Biochemist: A tyrosine on a loop, beside a patch of helices, marks the site on our target, the pyrroloquinoline quinone biosynthesis protein PqqD from Hyphomicrobiales.

The target sequence is: MITADSRPKLARGVRLQIDRVRGGFNLLAPEHVLRVNASSAAILELCDGQRSLADIVDVLASRYAVDRGRIEREASALIDDLVTRRLVERP

The starting minibinder, 73 residues long, is: MAEREMAREFRRNPGLAGRAKREIEREVAESRELSEREKREIRSYLREMQRAHDRGDYREAATLLIAIFFVQE

Co-folded model of the target and the binder:
């Protein structure tokens, strides 16, 4: 679904927030809250509609010194899932 | 931002790194999905995370923790 040239963006009204009470991160939407882990949060904070998926993967691979292929697979799967949940804008 | 926020939590909460390390060690020991190479990689990151935390380098400790989460996926 999403490709290397796609520029993912959180849907309108959706925000990433730190959960200071329980720890971790929440993806806040108008009608619900989804808990996400730190690697998902790192991906989603780069989903600003300006960066392509390829750019996002390059930033994360450099920042965390993790295999680029692993990051690409995780980011693609996460973003595709959130598109189906309407938490990320459809490409 | 995620690493900066996590670094702030490590600084504010002195026991947090130790608790995270113990939880991840348990998950690694119980995992049937992680390869032995992946388990060694995570244990190495955990040692580095603890050392960074002990010297007050909370940014580095957070970076290592996020790297662990990527490996576990």
């Amino acid at each position: 679904m999403i490709t290397a040239d796609s520029r993912p963006k959180l849907a309108r009204g959706v925000r990433l927030q730190i959960d200071r009470v329980r720890g971790g991160f929440n993806l806040l939407a108008p009608e619900h809250v989804l808990r996400v882990n730190a690697s998902s949060a790192a991906i989603l904070e780069l989903c600003d509609g300006q960066r392509s998926l390829a750019d996002i993967v390059d930033v994360l691979a450099s920042r965390y010194a993790v295999d680029r292929g692993r990051i690409e697979r995780e980011a693609s799967a996460l973003i595709d899932d959130l598109v189906t949940r309407r938490l990320v804008e459809r490409p | 931002m995620a690493e900066r926020e996590m670094a702030r939590e490590f600084r504010r909460n002195p026991g947090l790194a130790g608790r995270a390390k113990r939880e991840i060690e348990r998950e690694v020991a119980e995992s049937r999905e992680l390869s032995e190479r992946e388990k060694r990689e995570i244990r190495s990151y955990l040692r580095e995370m603890q050392r960074a935390h002990d010297r007050g380098d909370y940014r580095e400790a957070a970076t290592l923790l996020i790297a662990i989460f990527f490996v576990q996926e």

Structural biologist: That tyrosine is target Y64. Every structure and binding effect we discuss is computed, not measured.

Biochemist: The starting design is our current lead. Binder I66, in helix 4, rests against target Y64. Does I66->Y weaken binding?

Structural biologist: Yes, predicted binding drops sharply, and no reliable bound pose emerges. The longer aromatic side chain may not fit where isoleucine does.

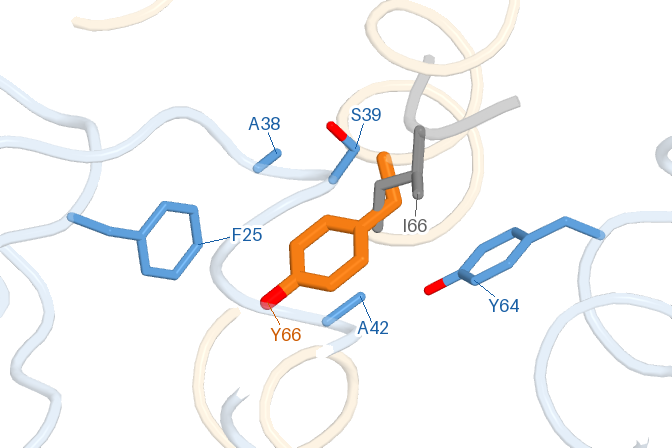
I66->Y, with the old side chain gray, the new one orange, and target residues including A38, S39 and Y64 blue. The close-ups each come from a single predicted structure, whose polar contacts are dashed; a bond that most other predictions lack is treated as absent in the text.

Biochemist: Binder F70, also in helix 4, nestles among target S39, I43, L60, Y64, V66, I71 and E74. Tell me whether binding rises after F70->L.

Structural biologist: No, it is predicted to fall, and the binder's placement becomes uncertain. Leucine is hydrophobic too, but probably fills this largely nonpolar pocket less completely.

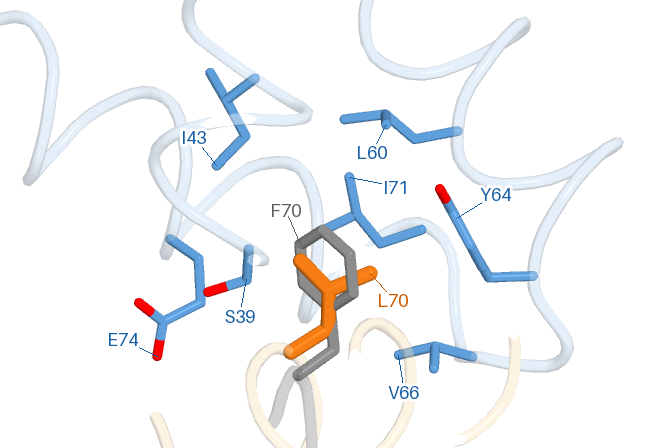
F70->L among target I43, L60, Y64 and I71.

Biochemist: In that same pocket, would the F70->S variant bind less well than the current lead?

Structural biologist: Yes, far less well in the prediction, with no dependable pose. A small, polar serine would leave the hydrophobic walls uncovered.

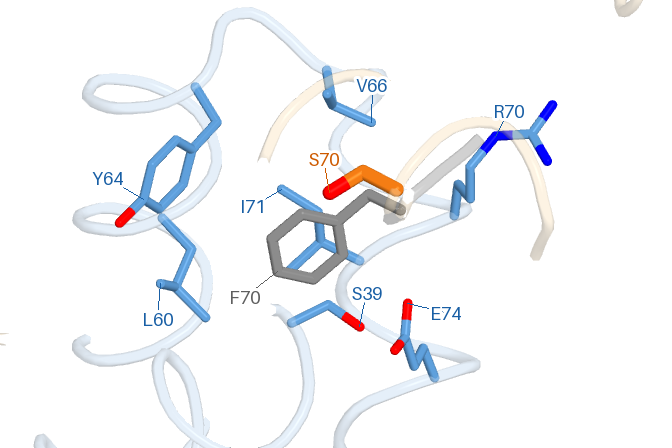
F70->S, overlaid on the earlier pose, near target L60, Y64 and I71.

Biochemist: In binder helix 1, A2 touches target A42 and hydrogen-bonds through its backbone to target E45, while M6 leans on target F25. Does A2->Y + M6->L weaken binding?

Structural biologist: Yes, the predicted loss is large, and the complex cannot be placed with confidence. Either edit could disturb the packing of helix 1, and this round cannot separate them.

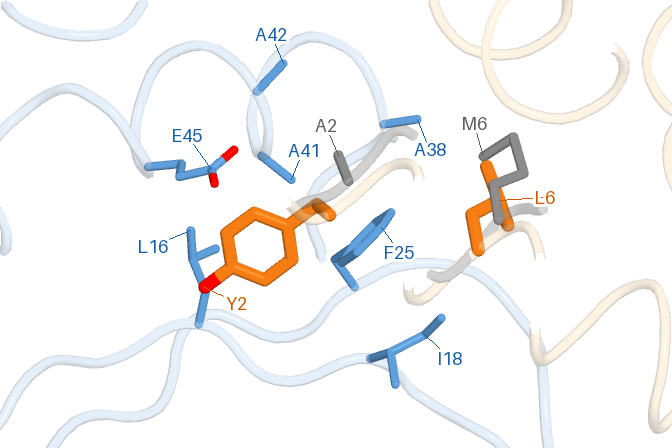
A2->Y + M6->L beside target F25, A42 and E45.

Biochemist: Take binder A2 alone, with those contacts to target A42 and E45. Does binding rise after A2->S?

Structural biologist: No, computed binding falls steeply, leaving no trustworthy pose. The contacts do not explain why so small a change costs so much.

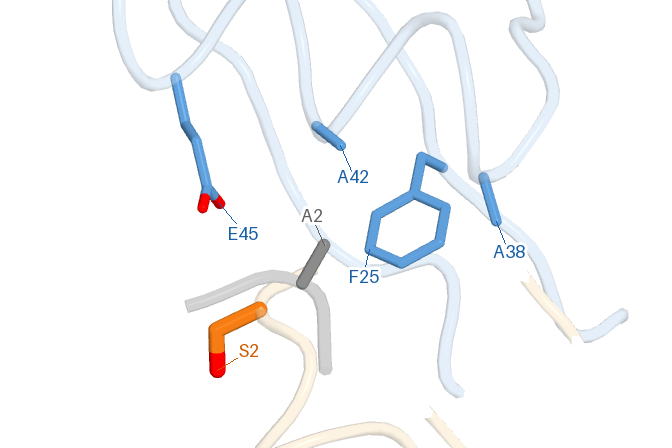
A2->S, overlaid on the earlier pose, near target F25, A42 and E45.

Biochemist: Would A2->W, replacing the same alanine, give a variant that binds less well than the current lead?

Structural biologist: Yes, it is predicted to bind less well. Yet tryptophan reaches target L16, F25, A41 and E45, and hydrogen-bonds to E45 and the A41 backbone. The cause of the loss is unclear, but extra contacts evidently do not guarantee a better design.

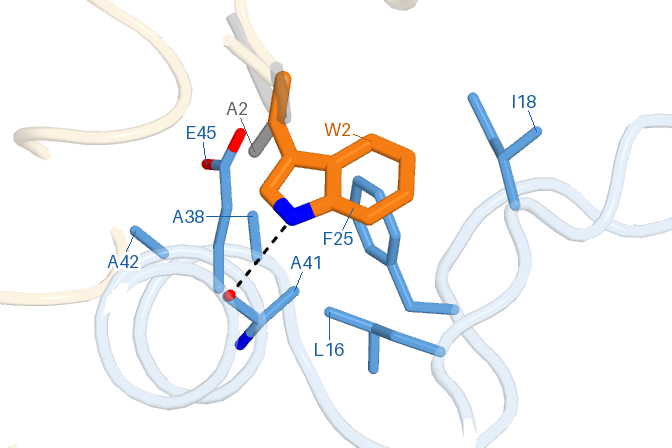
A2->W beside target L16, F25, A41 and E45.

Biochemist: Back in helix 4, binder F69 lies against target A38. Does F69->D weaken binding?

Structural biologist: No, predicted binding looks unaffected, so the current lead stays. Aspartate touches target N37, A38 and S39 and hydrogen-bonds to the A38 backbone. That polar contact may compensate for the missing ring, although contacts elsewhere shift too.

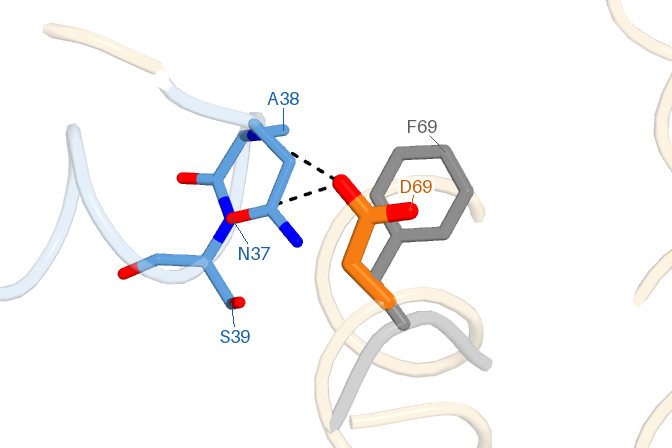
F69->D beside target N37, A38 and S39.

Biochemist: Binder A67, in helix 4, only grazes target Y64 and V66, and F69 still meets target A38. Tell me whether binding rises after A67->E + F69->Y.

Structural biologist: Yes, it is predicted to rise, and this becomes the current lead. Glutamate lies along target Y64, A65 and V66 and hydrogen-bonds to the A65 backbone, as binder Y45 now does too. The new tyrosine touches target N37 and A38. A closer hold on the target loop may help, but neither edit can take sole credit.

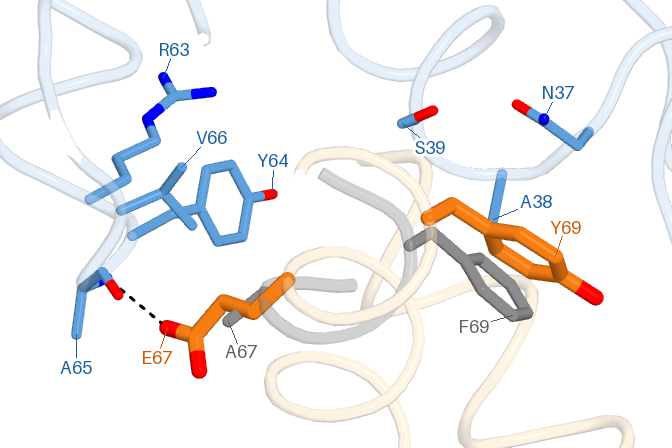
A67->E + F69->Y with target N37, A38, Y64, A65 and V66.

Biochemist: Binder R12, in helix 1, sits near the similarly charged target R20, and binder I66 now contacts target A38, S39 and Y64. Would the R12->A + I66->R variant bind less well?

Structural biologist: Yes, much less well by prediction, without a credible pose. Removing R12 should ease repulsion, so I suspect the charge introduced at the packed position 66, though the pair leaves that unproven.

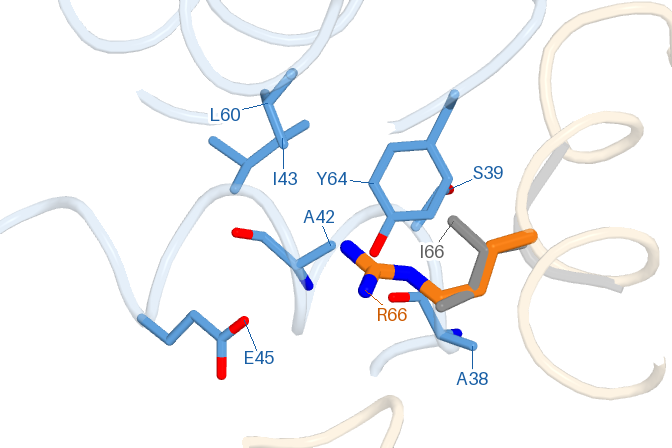
I66->R, overlaid on the earlier pose, near target A38, S39 and Y64.

Biochemist: Binder E3, in helix 1, hydrogen-bonds to target Y64, and binder E67 to the target A65 backbone. Does E3->V + E67->V weaken binding?

Structural biologist: Yes, the modelled loss is large. Both valines touch target Y64, but both hydrogen bonds vanish, along with binder Y45's bond to A65 and a salt bridge from binder E41 to target R70. This loop seems to need polar partners as well as packing.

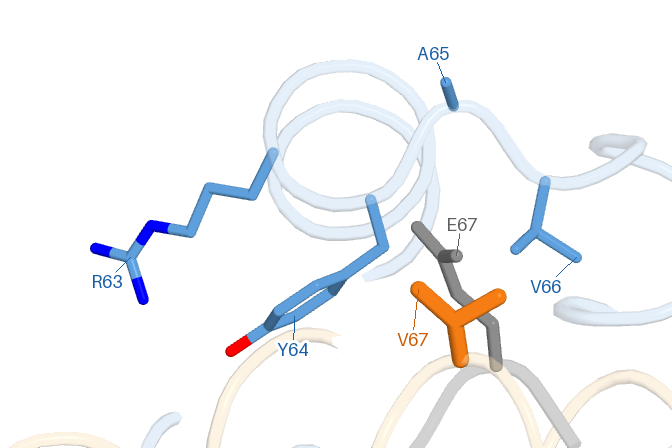
E67->V beside target Y64, A65 and V66.

Biochemist: Binder Y69 rests on target N37 and A38. Does binding rise after Y69->N?

Structural biologist: Yes, predicted binding rises, and N69 joins E67 in the current lead. Asparagine touches target N37 and S39 and hydrogen-bonds to the backbone of A38 and S39. Those two begin a helix, where backbone groups lack their usual partners, so a short amide plausibly suits them.

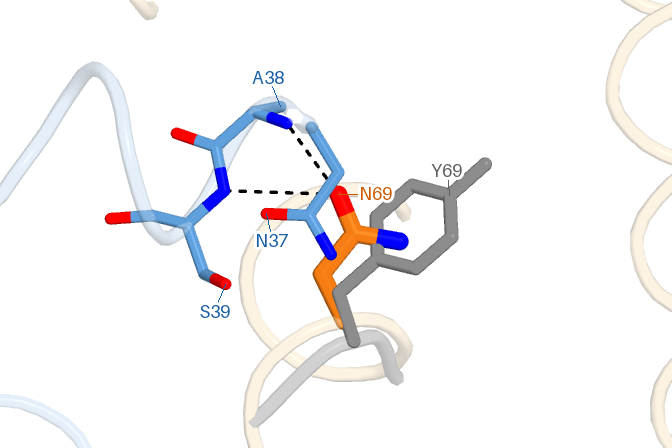
Y69->N beside target N37, A38 and S39.

Biochemist: Binder E38, in helix 3, forms a salt bridge with target R70. The binder's terminal E73 hydrogen-bonds to target N37 and lies against target E74. Would the E38->D + E73->N variant bind less well?

Structural biologist: No, it is expected to bind better, and both edits enter the current lead. D38 keeps the salt bridge, while N73 hydrogen-bonds to target N37 and S39 and still touches E74. Removing a negative charge beside E74 is a likely benefit, though neither edit is isolated.

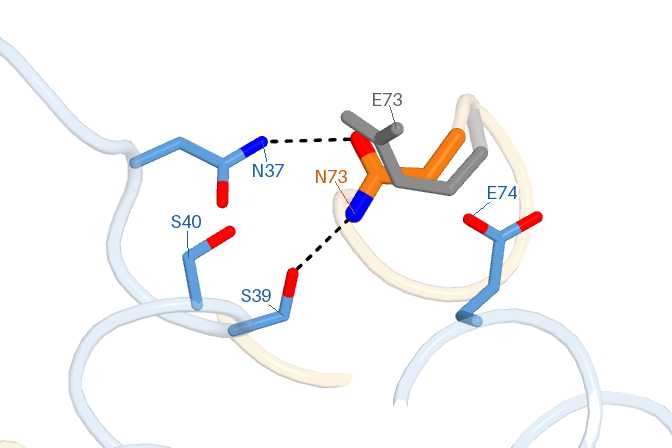
E73->N near target N37, S39 and E74.

Biochemist: Binder A2 now touches target F25 and A41, keeping its backbone bond to E45. Binder E9, also in helix 1, contacts target I18 and forms a salt bridge with R20. Does A2->T + E9->L weaken binding?

Structural biologist: No, computed binding looks unchanged, and neither edit is kept. Threonine touches target F25 and A42 and adds a hydrogen bond to E45. Leucine stays against target I18 and R20 without the salt bridge. A gain and a loss may cancel, or both may be small.

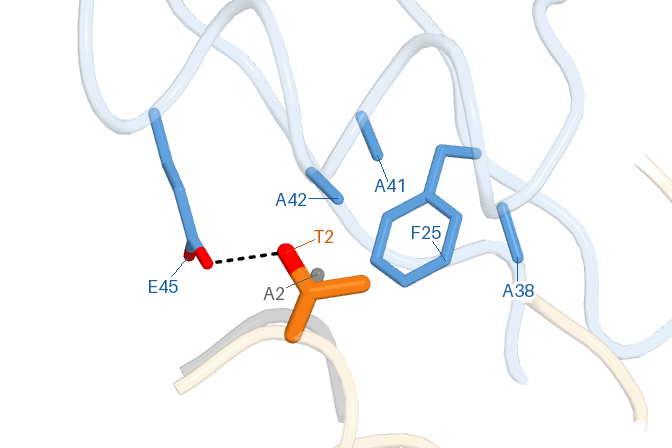
A2->T beside target F25, A42 and E45.

Biochemist: Binder A2 has those same contacts, and Y45, in helix 3, hydrogen-bonds to the target A65 backbone. Tell me whether binding rises after A2->R + Y45->A.

Structural biologist: No, it stays flat in the prediction, so the current lead stands. Arginine reaches target L16, F25 and A41 and forms a salt bridge with target E45, while binder A45 makes no lasting contact. The new bridge might offset the lost bond.

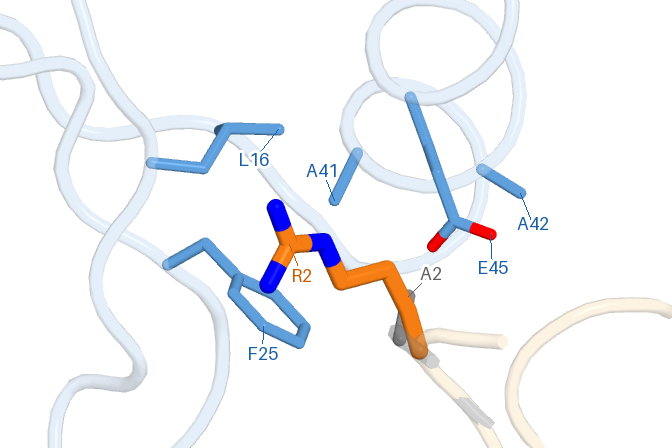
A2->R beside target L16, F25, A41 and E45.

Biochemist: Binder F70 now sits among target S39, I43, V66, I71 and E74. Would the F70->Q variant bind less well?

Structural biologist: Yes, predicted binding is far weaker, and no convincing pose remains. Burying a polar amide among mostly nonpolar side chains is probably costly.

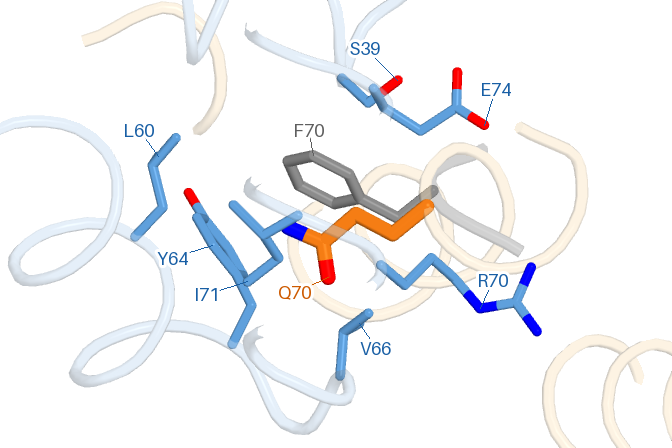
F70->Q, overlaid on the earlier pose, near target S39, V66 and I71.

Biochemist: Binder E5, in helix 1, just brushes target I18 and F25, while binder N69 bonds to the backbone of target A38 and S39. Does E5->F + N69->Y weaken binding?

Structural biologist: Yes, it is predicted to. Phenylalanine settles against target I18 and F25, but tyrosine touches N37 and A38 without the backbone bonds, and binder E3 loses its bond to target Y64. The earlier Y69->N round points to position 69 as a cause, leaving the effect of F5 unknown.

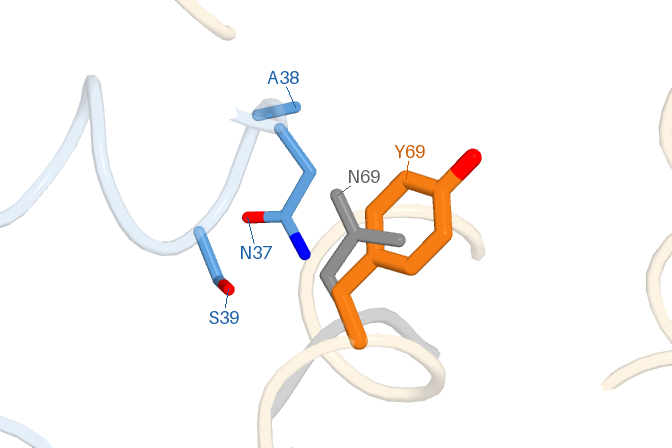
N69->Y beside target N37, A38 and S39.

Biochemist: Return to binder F70, against target I43, V66 and I71. Does binding rise after F70->E?

Structural biologist: No, modelled binding falls a long way, and the pose is unreliable. A carboxylate would have to shed water to enter this pocket, and target E74 may repel it.

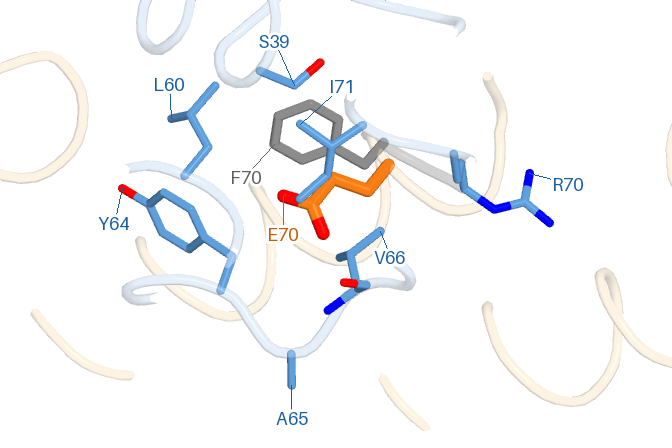
F70->E, overlaid on the earlier pose, near target L60, V66 and I71.

Biochemist: With binder N69 bonded to the target backbone at A38 and S39, and F70 in its pocket, would the N69->F + F70->Q variant bind less well?

Structural biologist: Yes, it is expected to bind far less well, with no clear placement. F70->Q alone already gives a large predicted loss, and a ring one position earlier apparently cannot replace the missing one.

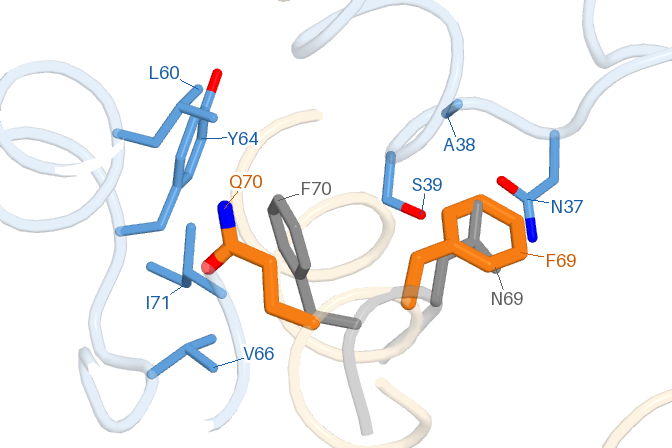
N69->F + F70->Q, overlaid on the earlier pose, near target A38, S39, Y64 and I71.

Biochemist: Binder Y45 still hydrogen-bonds to the target A65 backbone. Does Y45->R weaken binding?

Structural biologist: No, it strengthens predicted binding, and R45 enters the current lead. Arginine bonds to the same backbone, so the contacts alone do not explain the gain. Its flexible, charged side chain may be a better hydrogen-bond donor there.

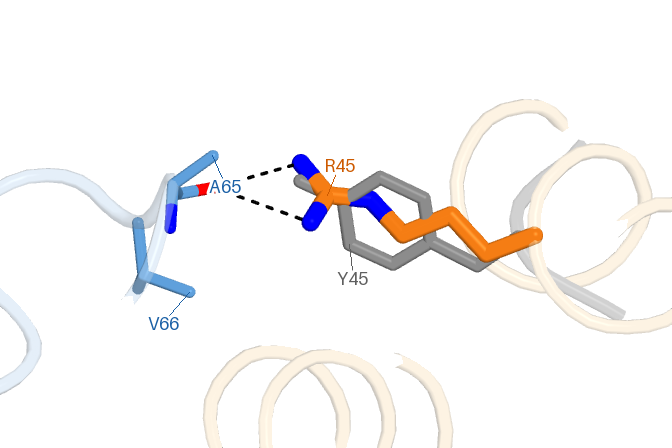
Y45->R beside target A65 and V66.

Biochemist: Which design is best overall?

Structural biologist: The one carrying E38->D + Y45->R + A67->E + F69->N + E73->N. It is predicted to bind far better than the start, with a confidently modelled interface.

Its sequence is: MAEREMAREFRRNPGLAGRAKREIEREVAESRELSERDKREIRSRLREMQRAHDRGDYREAATLLIEINFVQN

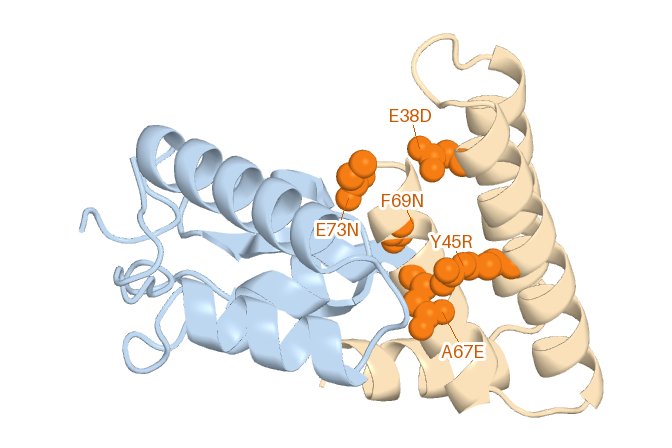
The whole final complex, with the target pale blue, the binder pale orange, and side chains that differ from the start as orange spheres.

Biochemist: So what does this target want from a binder?

Structural biologist: The predictions favor a hydrophobic center on binder helix 4, with phenylalanine at 70 in the pocket lined by target I43, V66 and I71, and isoleucine at 66 against target A38, S39 and Y64.

Around that center, they favor side chains that hydrogen-bond to the target backbone: asparagine at 69 for A38 and S39, and glutamate at 67 and arginine at 45 for A65. The best design also has binder E3 bonded to target Y64, an acid at 38 facing target R70, and a neutral amide at 73 beside target E74. Support for positions 3, 38, 67 and 73 comes only from paired edits.

The predictions argue against smaller or polar residues at 70, tyrosine and probably arginine at 66, and making 3 and 67 nonpolar together. Binder position 2 follows no simple size rule: serine and tryptophan lower predicted binding, while threonine and arginine are tolerated alongside other edits, so alanine remains the best-supported choice.